Side-chain replacements in a minibinder against a Kocuria Rieske protein

The target was a Rieske domain-containing protein from Kocuria.

Target sequence: MSWQQVPDAAAAASALAAPSSAVPVRVGDAALVLTRDAAGTLRALSNECPHQGATVCRSAEQSADALECPNHYWVFDLAGTFQGSRLALDMGRTAPPDPAKNLPEVPCREVAGLVEVDV

Starting binder sequence: GPAYRNFRTESELRRFVTRRVRELFERDGRPPDSPRNPEVRRAFEDIVDEVFEEVVDLVLGRN

Folding the sequences together gives this model.
Amino acid sequence: MSWQQVPDAAAAASALAAPSSAVPVRVGDAALVLTRDAAGTLRALSNECPHQGATVCRSAEQSADALECPNHYWVFDLAGTFQGSRLALDMGRTAPPDPAKNLPEVPCREVAGLVEVDV
Amino acid sequence: GPAYRNFRTESELRRFVTRRVRELFERDGRPPDSPRNPEVRRAFEDIVDEVFEEVVDLVLGRN
Repeated sequence: MSWQQVPDAAAAASALAAPSSAVPVRVGDAALVLTRDAAGTLRALSNECPHQGATVCRSAEQSADALECPNHYWVFDLAGTFQGSRLALDMGRTAPPDPAKNLPEVPCREVAGLVEVDV
Repeated sequence: GPAYRNFRTESELRRFVTRRVRELFERDGRPPDSPRNPEVRRAFEDIVDEVFEEVVDLVLGRN
């Protein structure tokens, strides 16, 4: 496919200016969530929970180091790595690594301060 | 907190998990006992089962 600037690129860049942030975007048919982790790394992740397809991130978030799917409370870090369900985590259980449960990553870059994705 | 450490049986743990998942569903406007939304009941039951299996060994010490 080809590199495309995300819609409302200036607003998305502003929402991602600080570390530990996330913003949902739709590029064509792709529902994505853009994240900037605590280290400042930018990523584009599928915004579709691999459990049953719910939208994981519904609005821009600041000071957030995790994404929580609202339907089944699956929790992902800002790299898209599945961490476990919210209640299991609250009871001290972190899930073992399972790549099939991670949010798929889409290639992502910054060009002149604006975000592009390759969908 | 430490409340989940007080369980002696799988039944006690399952009741606790069920109550906590219900609290989250109701907080989010998804009452699992409503007959209007059978999808919500199904999701609720699935989550209770998933969470119970994730934590039963941690809380009760099973292998």

All structures and changes in binding described here were predicted by computation, not measured.

The first step was Tyr4→Leu, in a binder loop where the tyrosine rested on the target's Met91. The variant's predicted grip was no tighter or looser than that of the template, meaning the best design so far, here the starting one. Leu4 touched target Met91 and Arg93, while binder Val21 lost contact with target Leu87, perhaps an even trade. The template stayed.

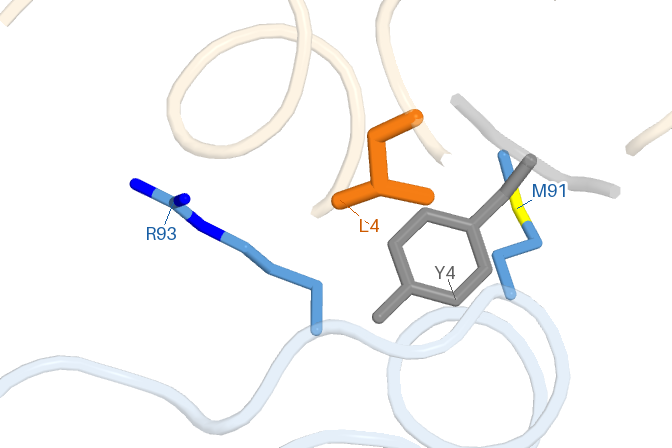
Tyr4→Leu beside target Met91 and Arg93, with the old binder laid onto the new pose (old side chain gray, new one orange, target residues blue). In every panel, a dashed line is a polar contact in that particular model; a bond that most other predictions lack is treated as absent in the text.

Glu50→Arg reversed a charge in the binder's second helix, where the glutamate hydrogen-bonded to target His51. The computed binding verdict was steady, and Glu50 remained. The arginine could not be placed reliably, so no contacts explained this tolerance.

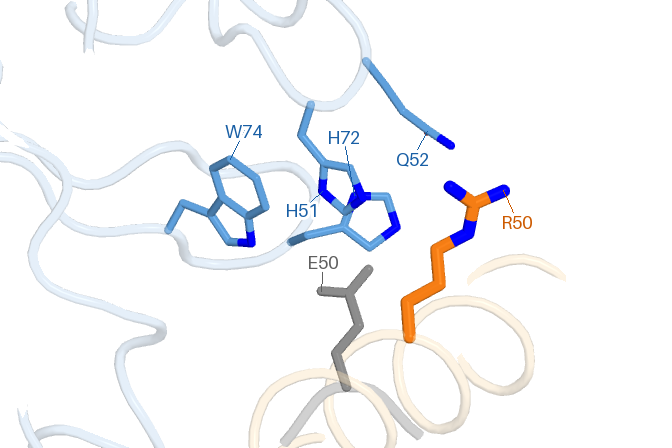
Glu50→Arg with target His51, Gln52, His72 and Trp74.

Leu24→Tyr changed a first-helix residue that lay against target Tyr73 and Leu87 and hydrogen-bonded to Tyr73 through its backbone. As modeled, it appeared to leave binding unaffected, and it was not kept. The pose was too uncertain to show how the ring was accommodated.

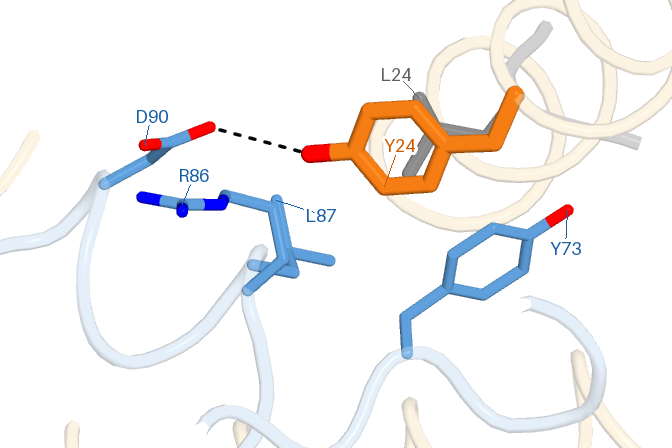
Leu24→Tyr with target Tyr73, Arg86, Leu87 and Asp90.

Leu58→Tyr came next, late in the second helix, where the leucine sat on target Gly92 and Arg93. What this did to predicted binding was improve it greatly, and the variant became the template. Tyr58 kept both contacts and hydrogen-bonded to the Gly92 backbone, while binder Glu54 gained a bond to the backbone of target Ser85. Glycine leaves the main chain exposed, and a flat ring probably covered it better than a branched side chain.

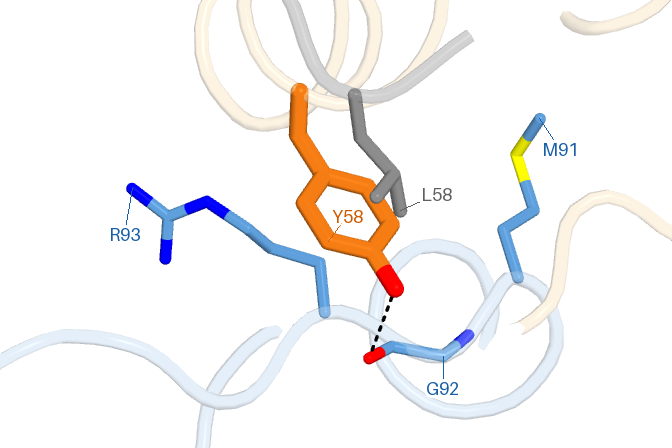
Leu58→Tyr with target Met91, Gly92 and Arg93.

Phe25→Tyr + Tyr58→Leu altered two binder rings, one on target Tyr73 and the other on target Gly92 and Arg93. Compared with the template, this binder showed a loss of predicted affinity and was set aside. Tyr25 added a hydrogen bond to the backbone of target Asn71, while Leu58 kept its neighbors but could not bond to Gly92. Position 58 was the likelier cause, since that replacement undid the previous step.

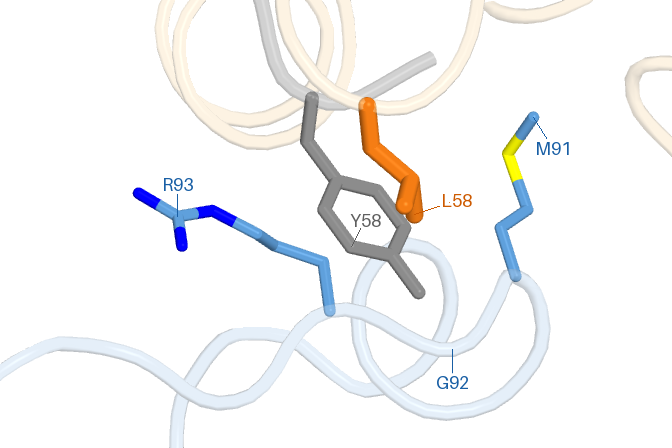
Tyr58→Leu with target Met91, Gly92 and Arg93.

Phe7→Pro replaced a binder loop residue that only grazed target Met91. Owing to this replacement, the modeled complex weakened, so Phe7 stayed. Pro7 made no consistent contact, and binder Tyr4 came off Met91 as well. Proline restricts the backbone and may have reshaped the loop that positioned Tyr4.

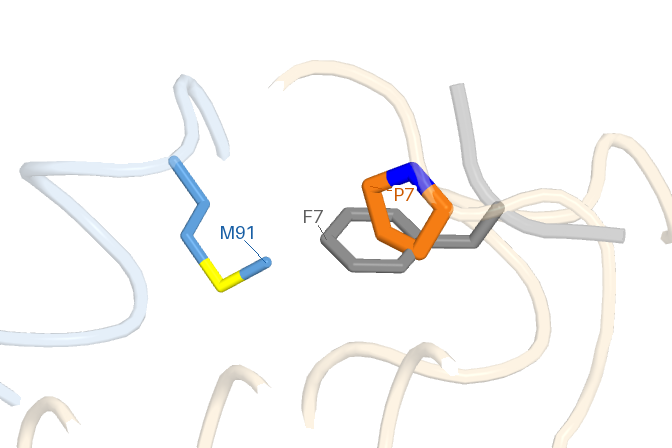
Phe7→Pro with target Met91.

Leu24→Met returned to the binder leucine lying on target Tyr73 and Leu87. The variant's predicted grip was tighter than before, and it became the template. Met24 touched target Tyr73 and Arg86, with a backbone hydrogen bond to Tyr73. Binder Arg30 also settled against target Asn71, while binder Val21 left Leu87. Leucine had made the same backbone bond in the starting model, so methionine's flexible reach toward Arg86 seemed the better explanation.

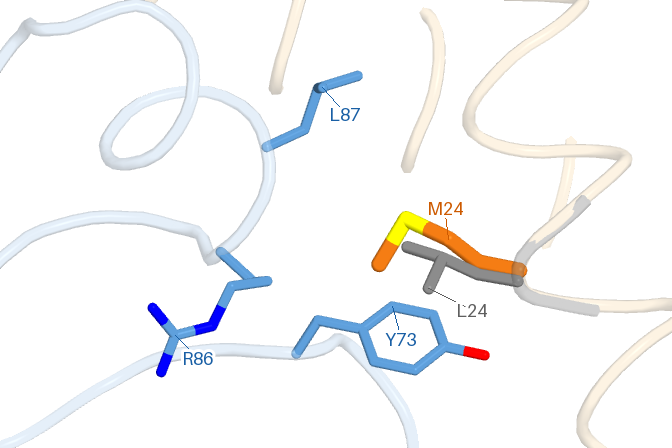
Leu24→Met with target Tyr73, Arg86 and Leu87.

Tyr58→Leu was then tried alone, removing the ring that covered target Gly92 and Arg93 and bonded to the Gly92 backbone. The computed verdict was much worsened binding, and the template stood. Leu58 touched only Arg93, supporting the idea that this target loop needed a broader side chain.

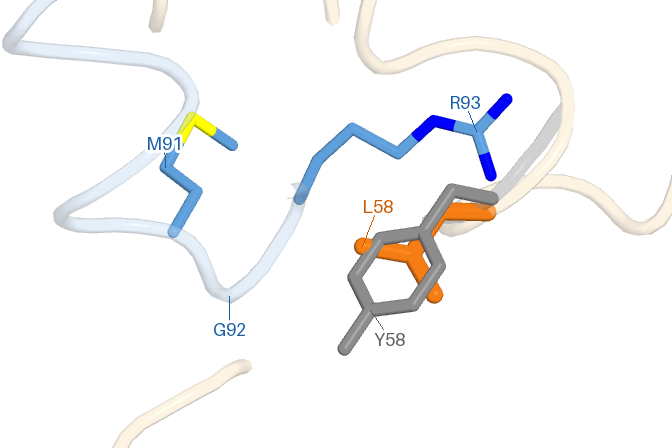
Tyr58→Leu beside target Met91, Gly92 and Arg93.

Arg27→Ile + Tyr58→Leu paired that replacement with one in the first helix, where the arginine just brushed target Tyr73. In the model, the pair appeared to impair binding severely, and it was dropped. Ile27 found no lasting partner and Leu58 touched only target Gly92. Binder Asp28 gained contact with Tyr73, but binder Glu50 lost its bond to target His51. Losing the ring could have accounted for the result, leaving the effect of Ile27 unknown.

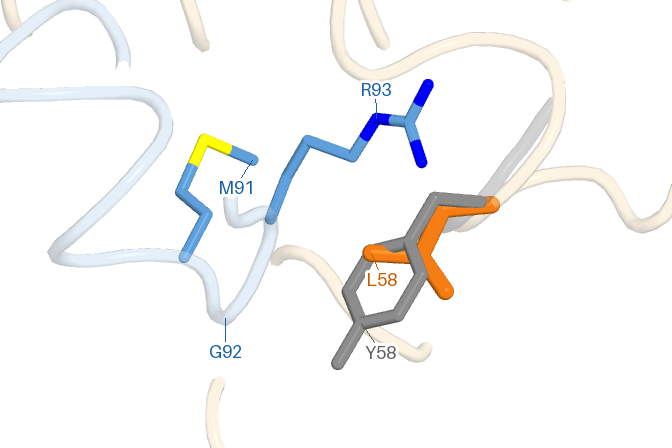
Tyr58→Leu near target Met91, Gly92 and Arg93.

Glu54→Arg changed a second-helix residue that hydrogen-bonded to both the side chain and backbone of target Ser85. It also touched target Ala88 and bonded through its own backbone to target Arg93. What the replacement did to predicted binding was reduce it sharply, so Glu54 stayed. No reliable pose emerged, but arginine cannot accept hydrogen bonds as a carboxylate does, and Arg93 may have repelled it.

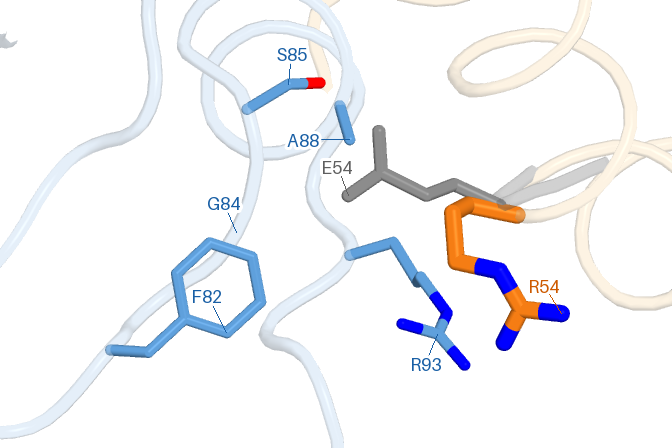
Glu54→Arg, laid onto the earlier design's pose, with target Phe82, Gly84, Ser85, Ala88 and Arg93.

Val17→Ile + Ile47→Thr involved both helices, the valine touching target Leu87 and the isoleucine target His72. Relative to the template, this binder showed a gain in predicted affinity, and both replacements were carried forward. Ile17 stayed on Leu87, while Thr47 only skimmed target Asn71, His72 and Tyr73. Binder Ala43 now met His72, and binder Val55 met target Arg93. Fuller packing at 17 or less bulk at 47 might have helped, but neither was tested alone.

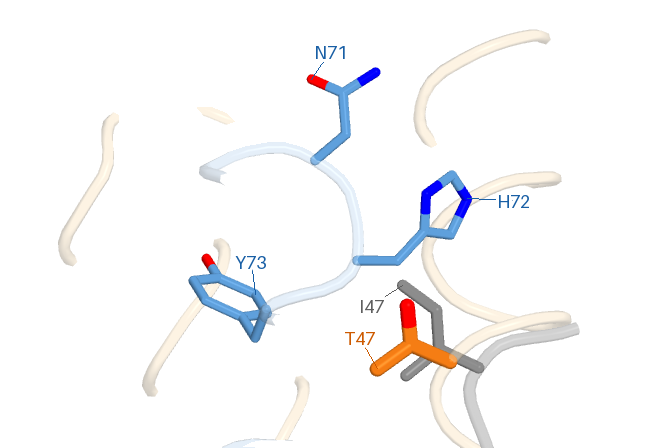
Ile47→Thr with target Asn71, His72 and Tyr73.

Phe25→Asp put a small acid in place of the first-helix ring resting on target Tyr73. The predicted grip was far looser than before, and Phe25 stayed. Asp25 hydrogen-bonded to Tyr73, and binder Arg20 and Arg27 formed salt bridges with target Asp90 and Glu68, respectively. However, binder Asp28 came close to the like-charged Glu68, binder Arg30 lost its bond to the backbone of target Asn71, and binder Ala43 and Val55 lost their new contacts. The added polar contacts apparently could not replace the ring's packing.

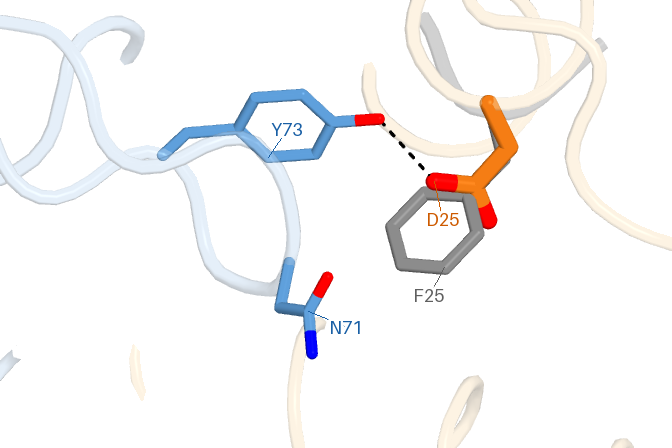
Phe25→Asp with target Asn71 and Tyr73.

Arg30→Thr + Tyr58→Asn changed the loop arginine that bonded to target Tyr73 and the backbones of target Pro70 and Asn71, along with the ring on target Gly92 and Arg93. The verdict on predicted binding was much worsened, and neither was kept. Thr30 had no stable contact. Asn58 preserved the Gly92 hydrogen bond but leaned on target Thr94 instead, and packing shifted elsewhere. Losing either the arginine's reach or the ring's surface could have been responsible.

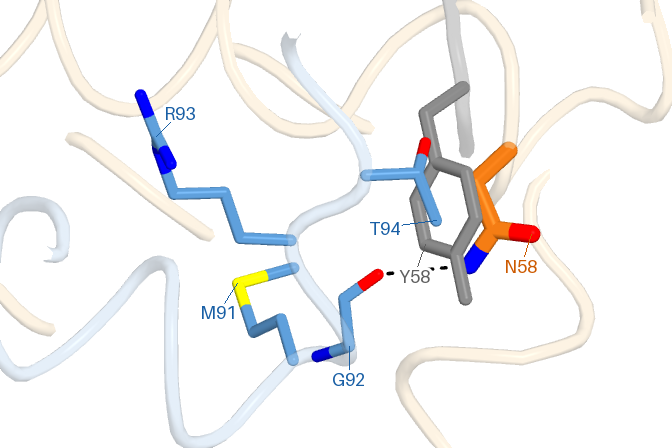
Tyr58→Asn with target Met91, Gly92, Arg93 and Thr94.

Phe25→Asn swapped the ring on target Tyr73 for a neutral amide. As modeled, it appeared to impair binding heavily, leaving the template unchanged. Asn25 hydrogen-bonded to Tyr73, with the same salt bridges gained and the same contacts lost as for aspartate, but no close pairing of like charges. This pointed to the missing ring, more than charge, as the problem in both variants.

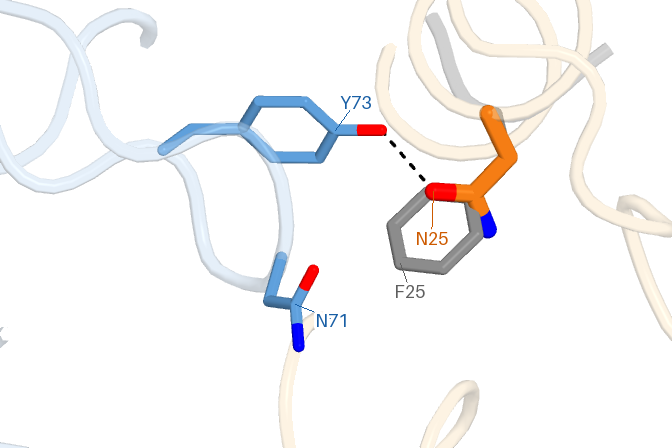
Phe25→Asn with target Asn71 and Tyr73.

Met24→Leu + Glu50→Asp shortened two binder side chains, the first touching target Tyr73 and Arg86, the second touching and hydrogen-bonding to target His51. What the pair did to predicted binding was reduce it, and the template was retained. Leu24 held Tyr73 but missed Arg86. Asp50 bonded to target His51 and Trp74 but no longer lay against His51. The result fitted the earlier preference for methionine, though Asp50 may have contributed.

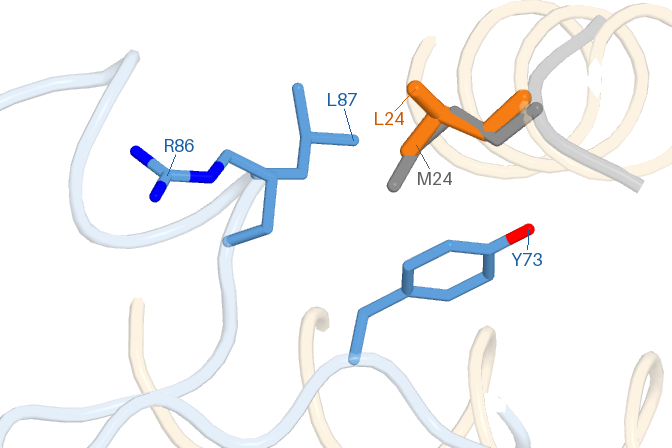
Met24→Leu with target Tyr73, Arg86 and Leu87.

Phe25→Tyr, now alone, added a hydroxyl to the ring on target Tyr73. Compared with the template, this binder showed essentially no change in predicted affinity, and Phe25 remained. Tyr25 kept the packing and bonded to the backbone of target Asn71, while binder Arg30 lost its hold on that residue. One partner for Asn71 seemed simply to have displaced another.

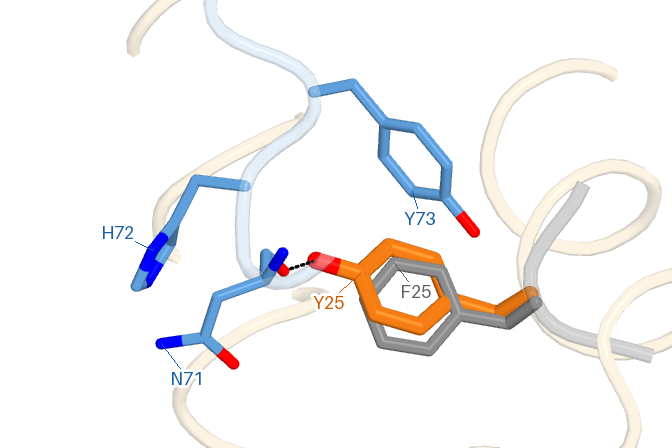
Phe25→Tyr with target Asn71, His72 and Tyr73.

Asp46→Glu + Tyr58→Phe lengthened a second-helix acid bonded to target Gln52 and removed the hydroxyl bonded to target Gly92. Owing to the pair, the modeled complex strengthened, and this became the template. Glu46 bonded to both Gln52 and target His72, while Phe58 still covered target Gly92 and Arg93. Binder Arg30 gained a bond to target Asn71, and binder Ala43 left His72. The credit could not be divided, but the hydroxyl at 58 appeared dispensable here.

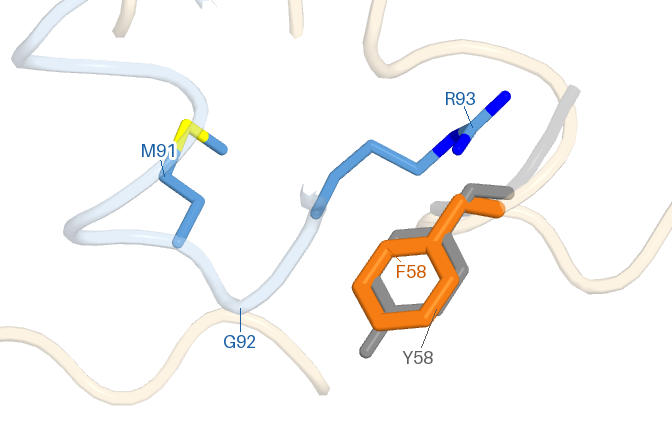
Tyr58→Phe with target Met91, Gly92 and Arg93.

Ile17→Trp enlarged a first-helix residue lying on target Leu87. The variant's predicted grip was much looser than before, so Ile17 stayed. Trp17 reached target Leu87 and Met91, and binder Met24 also met Leu87. However, binder Phe16 lost Met91 and binder Arg30 lost a bond to target Asn71. The bulky indole probably crowded a patch that was already filled.

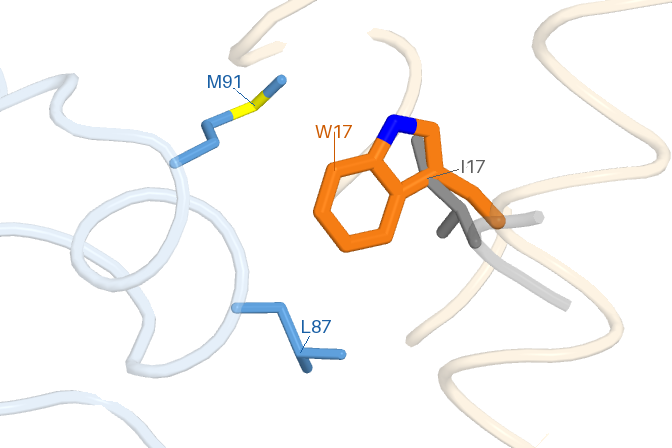
Ile17→Trp with target Leu87 and Met91.

The best design overall carried Val17→Ile + Leu24→Met + Asp46→Glu + Ile47→Thr + Leu58→Phe. It was predicted to bind far better than the starting design, with a confidently modeled interface.

Final binder sequence: GPAYRNFRTESELRRFITRRVREMFERDGRPPDSPRNPEVRRAFEETVDEVFEEVVDFVLGRN

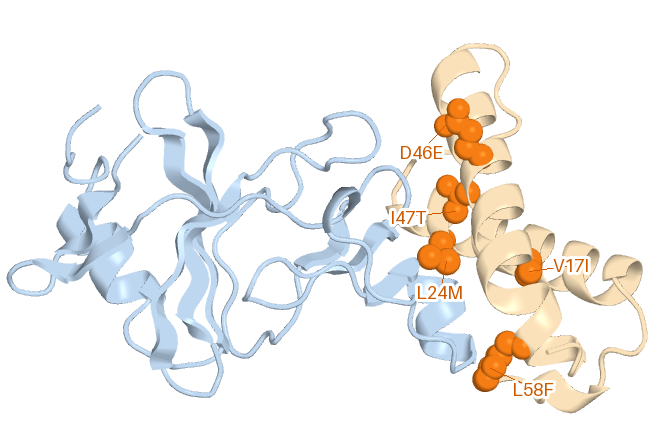
The whole final complex, with the target pale blue, the binder pale orange and side chains that differ from the start as orange spheres.

Taken together, the predictions favored aromatic rings at two binder positions: 58, over target Gly92 and Arg93, and 25, against target Tyr73. Phenylalanine or tyrosine served at either. They also favored methionine at binder position 24, reaching target Arg86, and a moderately sized aliphatic residue at 17. The latter joined binder Tyr4, Phe16, Val51 and Val55 around the target's hydrophobic Leu87, Ala88 and Met91.

Among polar contacts, the predictions most clearly favored keeping binder Glu54 on target Ser85. Binder Arg30 on target Pro70 and Asn71, binder Glu46 on target Gln52 and His72, and the smaller Thr47 in the binder also belonged to the best design, although those positions were only varied in pairs. The models disfavored small polar residues at binder position 25, leucine at 58, arginine at 54, tryptophan at 17 and proline at 7. Where either ring was removed, hydrogen bonds and salt bridges did not make up the predicted loss.